The target is 4a-hydroxytetrahydrobiopterin dehydratase from Bacillales.

Target sequence: MLSARTADWSAAEANPLATRDREEEMALAERLTDAEIQAALATVPEWRLEEKTIGRRYRFGSFMDAVGFVNRVAEVAERRNHHPFISLDYKVVTLRLTSWHAGGLTQADFDEAAEFDRLYEGMRN

Starting minibinder sequence: DDDANAYYYDALIIQRQSDAPDAPFVFYSGRLRVTGDSLTLTPTSETTDPDDLPPEARAEHEDAEATGLKGPRIIIFPNNNNW

In silico complex, binder last:
């Protein structure tokens, strides 16, 4: 049985034929080209591209700070309706982003990555 | 009400079965409750077979082996059909 359950562990419809065609066209239009990805990566220089995802590790001085960050990340993800893959390894949080609906990276991935970076910087001050 | 303000995700814990530095791993799947200041995992199943894991979790297991993970690692999956 998992022993990790604590308060501190925290330490937070259809029109199928027409809708499907439009969703596919919108998804393809949202996916960034390689050149657009390279430009967007410059705005989040700590993030690394790995195939169709971007990822970053965030290091904290304590486990509870890392838990707090994960809680704030969840709040951002819910507000934007765009959820990262999250890995919590003691004091290190890894986030990875991609847009499944587009089959790759979109501007939303980079906008959210930038918000996570600002969140992290705010927590260090 | 805390439950009204909580979010729920699928989650996995990767941990070693014992304190031995090369002990085999166990994987607990469950429901993670996020409340803005805490994370609570309620486990629903377990496995010791990494082939039972979804692809992104298998990569985390491979990393845990390669880097010598000592404590538990918690993986929180994207909310919705991304997984």
């Amino acid at each position: 049985m998992l022993s990790a359950r604590t308060a501190d562990w925290s330490a937070a419809e259809a029109n199928p034929l027409a809708t499907r065609d439009r969703e596919e066209e919108m998804a393809l239009a949202e996916r960034l080209t390689d050149a657009e990805i390279q430009a967007a990566l410059a705005t989040v220089p700590e993030w690394r591209l790995e195939e169709k995802t971007i990822g970053r590790r965030y290091r904290f001085g304590s486990f509870m700070d890392a838990v707090g960050f994960v809680n704030r990340v969840a709040e951002v993800a819910e507000r934007r309706n765009h959820h990262p893959f999250i890995s919590l390894d003691y004091k290190v949080v890894t986030l990875r982003l991609t847009s499944w609906h587009a089959g790759g990276l979109t501007q939303a991935d980079f906008d959210e990555a930038a918000e996570f970076d600002r969140l992290y910087e705010g927590m260090r001050n | 009400d805390d439950d009204a303000n909580a979010y729920y995700y699928d989650a996995l814990i990767i941990q070693r079965q014992s304190d031995a530095p090369d002990a085999p791993f166990v994987f607990y799947s469950g429901r993670l409750r996020v409340t803005g200041d805490s994370l609570t995992l309620t486990p629903t199943s377990e496995t010791t077979d990494p082939d039972d894991l979804p692809p992104e979790a298998r990569a985390e297991h491979e990393d845990a082996e390669a880097t010598g993970l000592k404590g538990p690692r918690i993986i929180i999956f994207p909310n919705n059909n991304n997984w």

All structures and binding effects described here come from computational prediction, not laboratory measurement.

## Trial 1: I76F

With I76F, the binder is predicted to underperform the starting design. I76, on its fourth strand, lies against target I86, and their backbones hydrogen bond. Phenylalanine leaves no reliable binding pose, perhaps because its ring is too bulky for this pairing. The start remains the parent sequence, the best design so far.

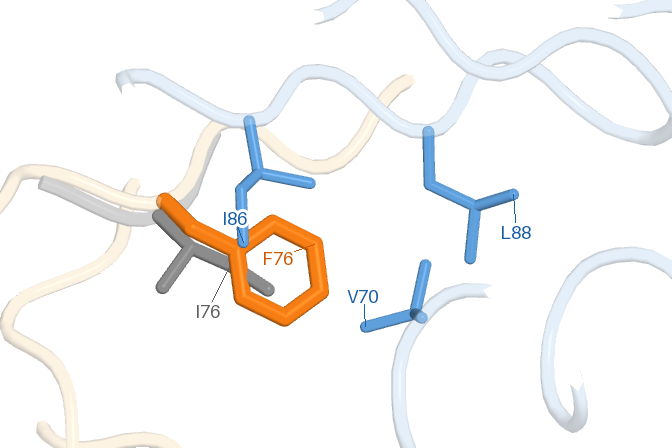
I76F near target V70, I86 and L88, with the old side chain gray, the new one orange and target residues blue. These views use one predicted model apiece and draw its polar contacts as dashes; the discussion ignores those that don't recur across predictions.

## Trial 2: P72A

The predicted verdict on P72A is an improved binder. This loop proline grazes target L88 and Y90; alanine also brushes D89, and the binder shifts position. Removing proline's rigid ring may let the neighboring fourth strand settle more comfortably. P72A joins the parent sequence.

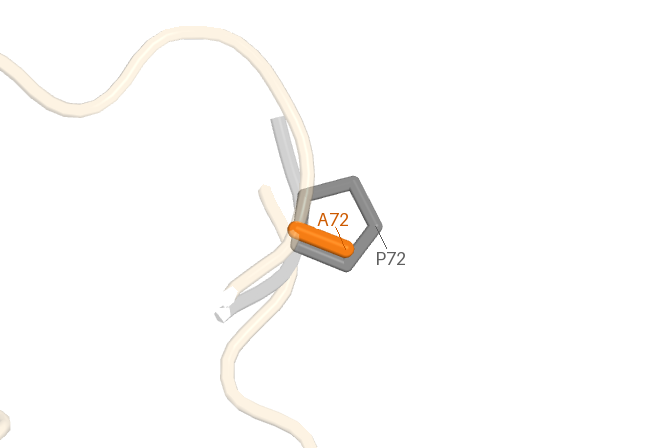
P72A, with no target residue close enough to draw.

## Trial 3: G36E and E46I

What G36E and E46I produce is much weaker predicted binding. The binder's loop residue G36 hydrogen bonds through its backbone to target N71 and R72, while E46, on the third strand, has no stable target contact. The variant cannot be placed confidently, and this trial cannot separate the two effects. Neither mutation is kept.

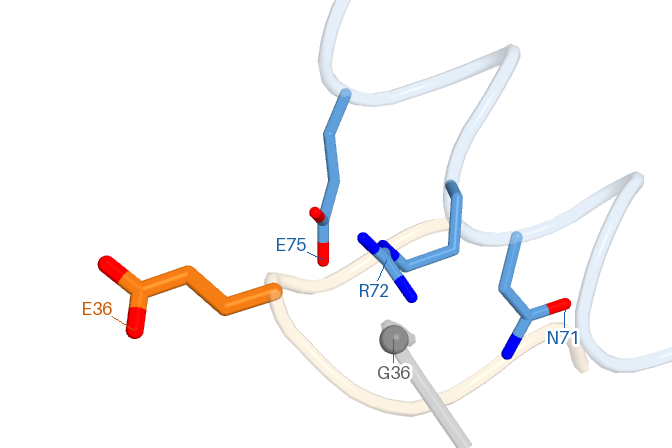
G36E beside target N71, R72 and E75.

## Trial 4: Y9F and G36E

Carrying Y9F and G36E, the binder is expected to trail the parent sequence. On the first strand, F9 keeps tyrosine's contact with target A74 but loses H83 and, lacking a hydroxyl, the hydrogen bond to E78. E36 trades glycine's hydrogen bonds for glancing contact with target V67, G68 and N71.

The pose moves: binder Y7 gains target A74 and E75, and binder V34 replaces L39 against target V70. The pair is dropped.

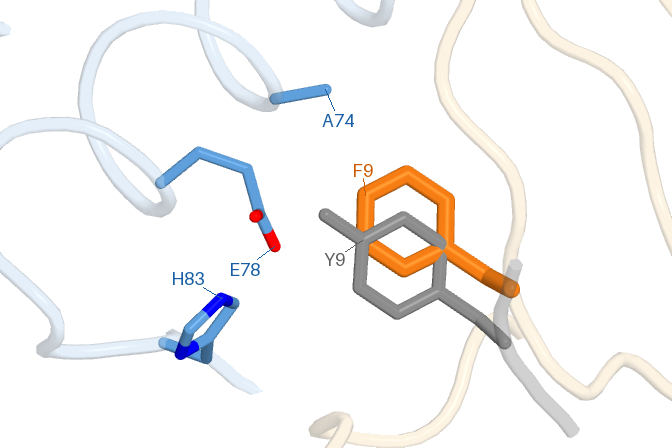
Y9F beside target A74, E78 and H83.

## Trial 5: G36E and T67S

For G36E with T67S, the computed verdict is a badly impaired binder. T67, in the binder's helix, has no lasting target contact, and no dependable pose emerges. Disturbing the G36 loop at target N71 and R72 could be the common problem, but G36E has not been tried alone. The parent sequence stands.

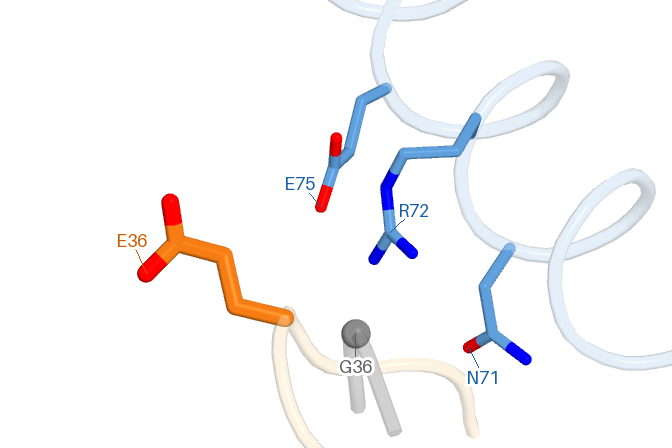
G36E overlaid on the earlier pose, with target N71, R72 and E75.

## Trial 6: Y9F and I14M

Together, Y9F and I14M yield tighter predicted binding. F9 again holds target A74 while giving up H83 and E78, and binder Y7 gains target E75. Position 14, also on the first strand, makes no steady contact before or after. Either mutation could be responsible, but the tyrosine's hydrogen bond appears dispensable here. Both carry forward.

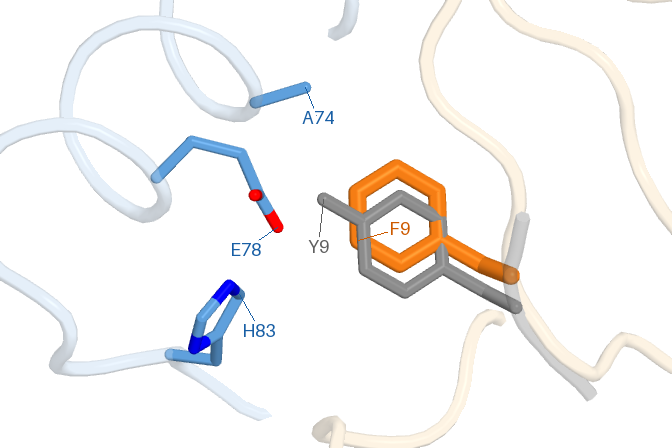
Y9F with target A74, E78 and H83.

## Trial 7: G36D and P78L

With G36D and P78L, predicted binding falls far below that of the parent sequence. The binder's loop residue P78 rests against target H83 and F85, and proline's compact ring often suits aromatic neighbors. Leucine may fit poorly, or aspartate may disturb the G36 loop at target N71 and R72. No trustworthy pose settles the question, and both are discarded.

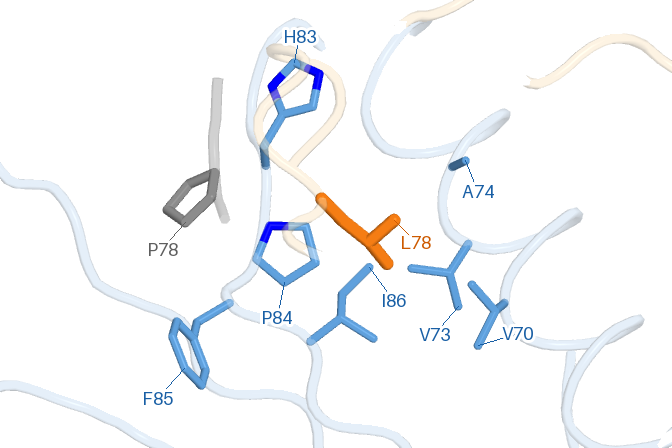
P78L overlaid on the earlier pose, among target V70, V73, A74, H83, P84, F85 and I86.

## Trial 8: E65K and A72P

The modelled verdict on E65K with A72P is a weaker binder. Helix position 65 has no steady target contact with either charge, and position 72 still skims target L88, D89 and Y90. However, the pose shifts and binder N82 loses target H82. Given trial 2, the restored proline is the likelier cause. The parent sequence is unchanged.

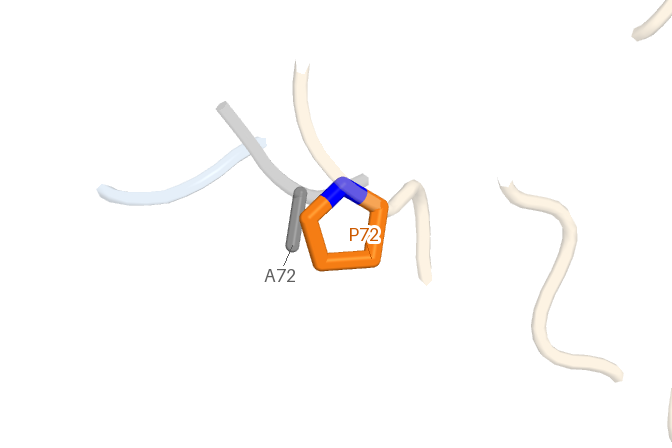
A72P, with no target residue within drawing range.

## Trial 9: T35S and P78Q

What T35S and P78Q bring is a large drop in predicted binding. Binder T35, on the second strand, makes a backbone hydrogen bond to target N71, which serine could in principle preserve. Flexible, polar glutamine may be a poor substitute for proline against target H83 and F85, though the variant has no reliable pose to inspect. Neither is retained.

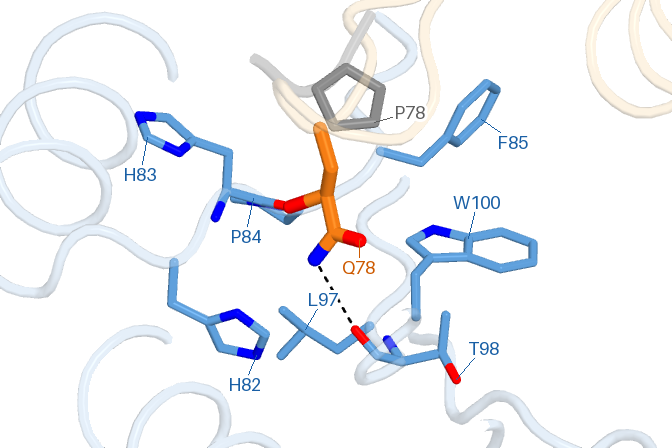
P78Q among target H82, H83, P84, F85, L97, T98 and W100.

## Trial 10: L69V, I74P, I76Q and N79L

With L69V, I74P, I76Q and N79L included, the binder is expected to lag far behind the parent sequence. Binder I74 and I76 pair backbone to backbone with target L88 and I86. In the flanking loops, L69 grazes target D89, while N79 hydrogen bonds to target E78 and contacts H83.

Proline lacks the amide hydrogen used in strand pairing, making I74P one plausible cause among four. No convincing pose remains, and the set is dropped.

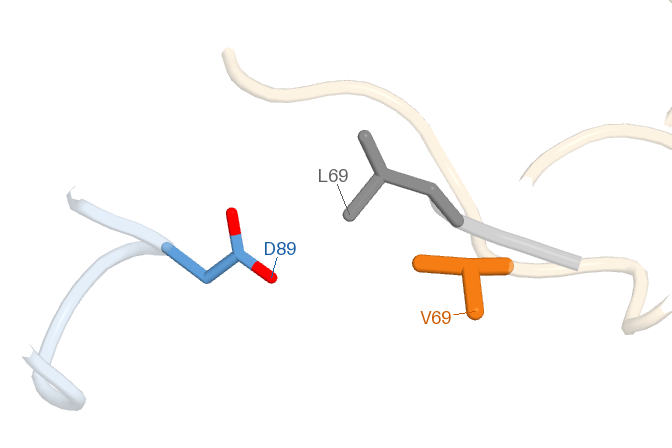
L69V overlaid on the earlier pose, beside target D89.

## Trial 11: F9Q

For F9Q, the predicted verdict is a severely impaired binder. F9 sits against A74 on the target's helix, and glutamine leaves the complex uncertain. Alanine's exposed methyl group probably favors a broad aromatic partner over a polar amide. F9 stays.

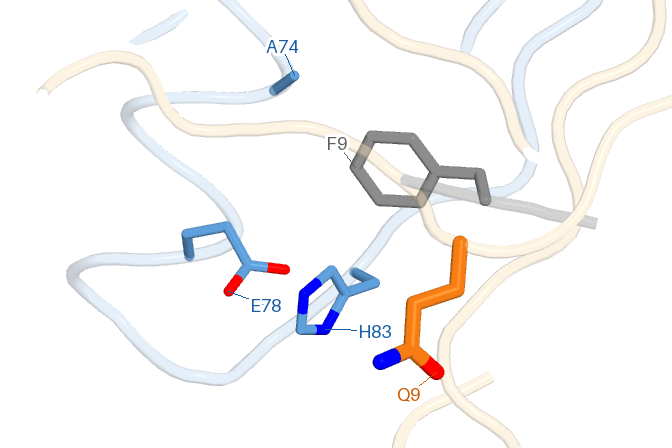
F9Q near target A74, E78 and H83.

## Trial 12: E46I

E46I alone produces far weaker predicted binding. Binder E46 has no persistent target contact, yet the variant cannot be placed reliably, so contacts do not explain the result. This mutation may have been enough to sink trial 3, and it is left out.

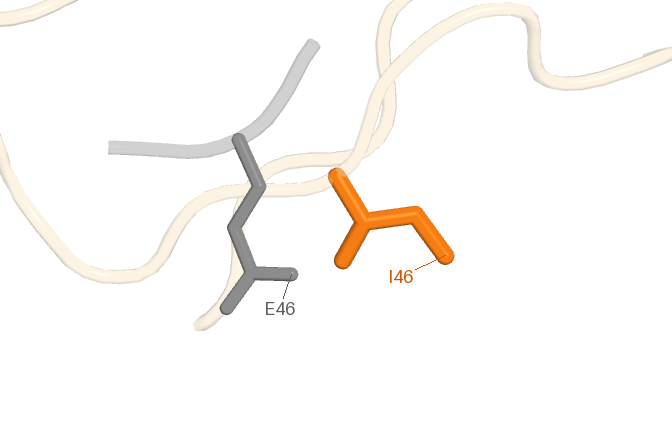
E46I, with no target residue near enough to show.

## Trial 13: N5D, S18D, G36E and T67S

With N5D, S18D, G36E and T67S, the binder is predicted to outbind the parent sequence by a wide margin. In its loops, D5 now brushes target N71, and E36 exchanges the backbone hydrogen bonds for light contact with target V67, G68 and N71. Loop position 18 and helix position 67 still lack stable contacts. Elsewhere, binder Y7 gains target A74, V34 gains target V70, and N82 loses target H82.

G36E and T67S fare badly in trial 5, so context evidently matters, whether the new aspartates, the inherited Y9F and I14M, or some combination. All four mutations enter the parent sequence.

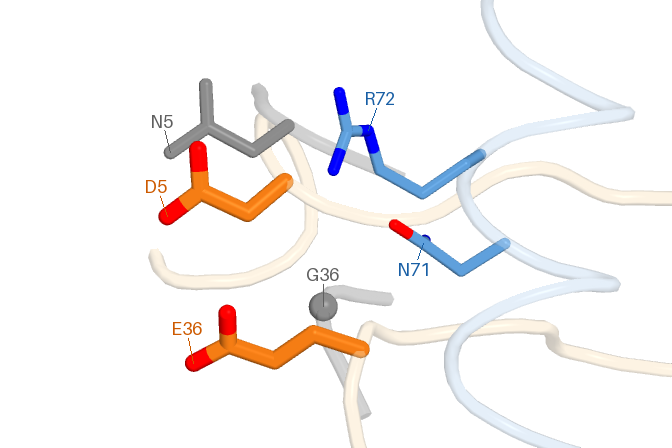
G36E and N5D near target N71 and R72.

## Trial 14: S38Y, E56G, L69F and N81H

The computed verdict on S38Y, E56G, L69F and N81H is a much poorer binder. In the parent sequence, E56 leans on target F85 and L69 on target D89. Third-strand S38 skims target V67, and the binder's loop residue N81 skims the target's own N81. Glycine could weaken the binder's helix, and three new rings could crowd the interface, but no clear pose emerges. None is kept.

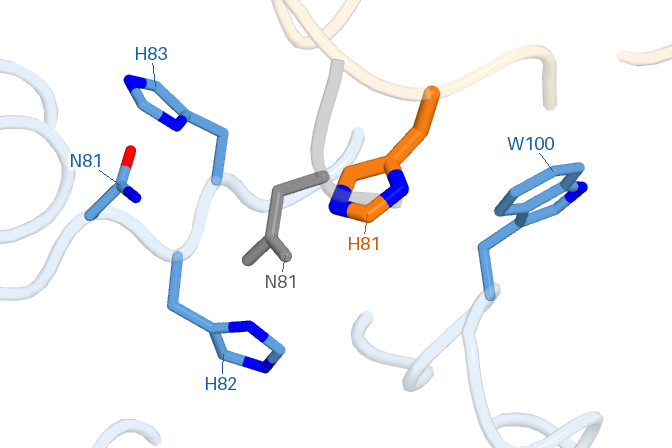
Binder N81H overlaid on the earlier pose, with target N81, H82, H83 and W100.

## Trial 15: F9K and E56F

What F9K and E56F deliver is sharply weaker modelled binding. The first replaces the ring against target A74 with a charged chain; the second adds bulk where the binder's helix meets target F85. The pose is unresolved, though trial 11 suggests that losing the ring at position 9 could suffice. The parent sequence holds.

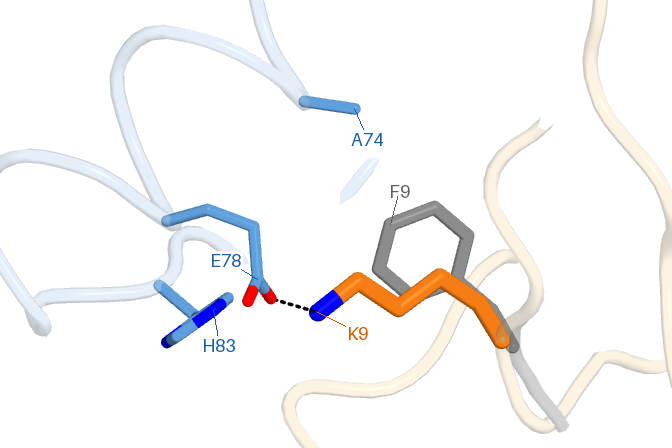
F9K near target A74, E78 and H83.

## Trial 16: F9Y, M14I, I75N and N81D

Carrying F9Y, M14I, I75N and N81D, the binder is predicted to fall well short of the parent sequence. The first two undo trial 6. I75N puts a polar group where the fourth strand covers target F85, and N81D adds charge near target N81. The reversions and the loss of hydrophobic cover may both contribute, but there is no dependable pose. All four are discarded.

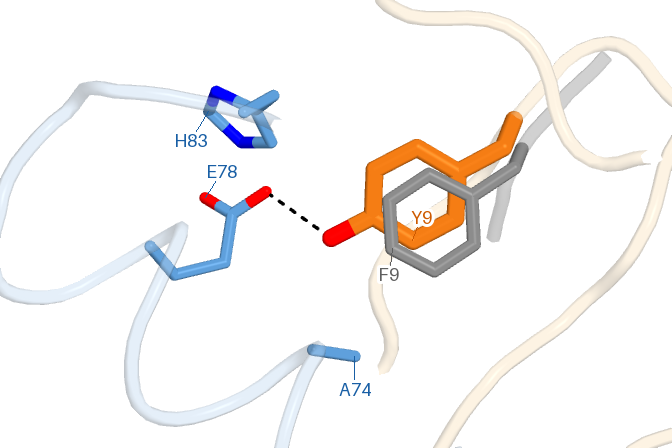
F9Y near target A74, E78 and H83.

## What this target wants

The best design comes from trial 13. It carries N5D, Y9F, I14M, S18D, G36E, T67S and P72A, has a confidently modelled interface, and is predicted to bind far better than the start.

Final sequence: DDDADAYYFDALIMQRQDDAPDAPFVFYSGRLRVTEDSLTLTPTSETTDPDDLPPEARAEHEDAEASGLKGARIIIFPNNNNW

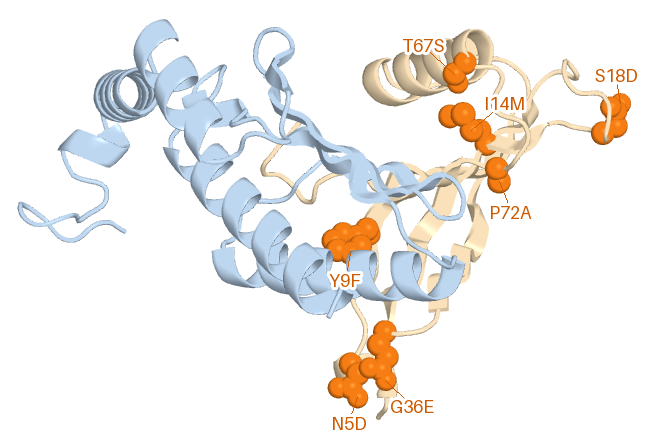
The final complex, with the target pale blue, the binder pale orange and side chains that differ from the start as orange spheres.

The predictions favor a binder strand that pairs with the target's, with I74 and I76 meeting target L88 and I86, and alanine rather than proline just upstream at 72. Binder I75, F77 and P78 give target F85 nonpolar cover, joined by E56 and E60 from the helix. Salt bridges link binder R73 to target D89 and binder E60 to target R96, though no trial tests them.

Along the target's helix, the favored design uses aromatic Y7 and F9 against target A74, and aliphatic V34 and L39 against target V70 and V67. Glutamate at binder position 36 succeeds only in one combination.

The predictions argue most directly against glutamine at binder position 9, phenylalanine at 76 and isoleucine at 46. Less directly, since these mutations come in groups, they discourage lysine at 9, replacing E56 or P78, and putting proline or polar residues at 74 to 76.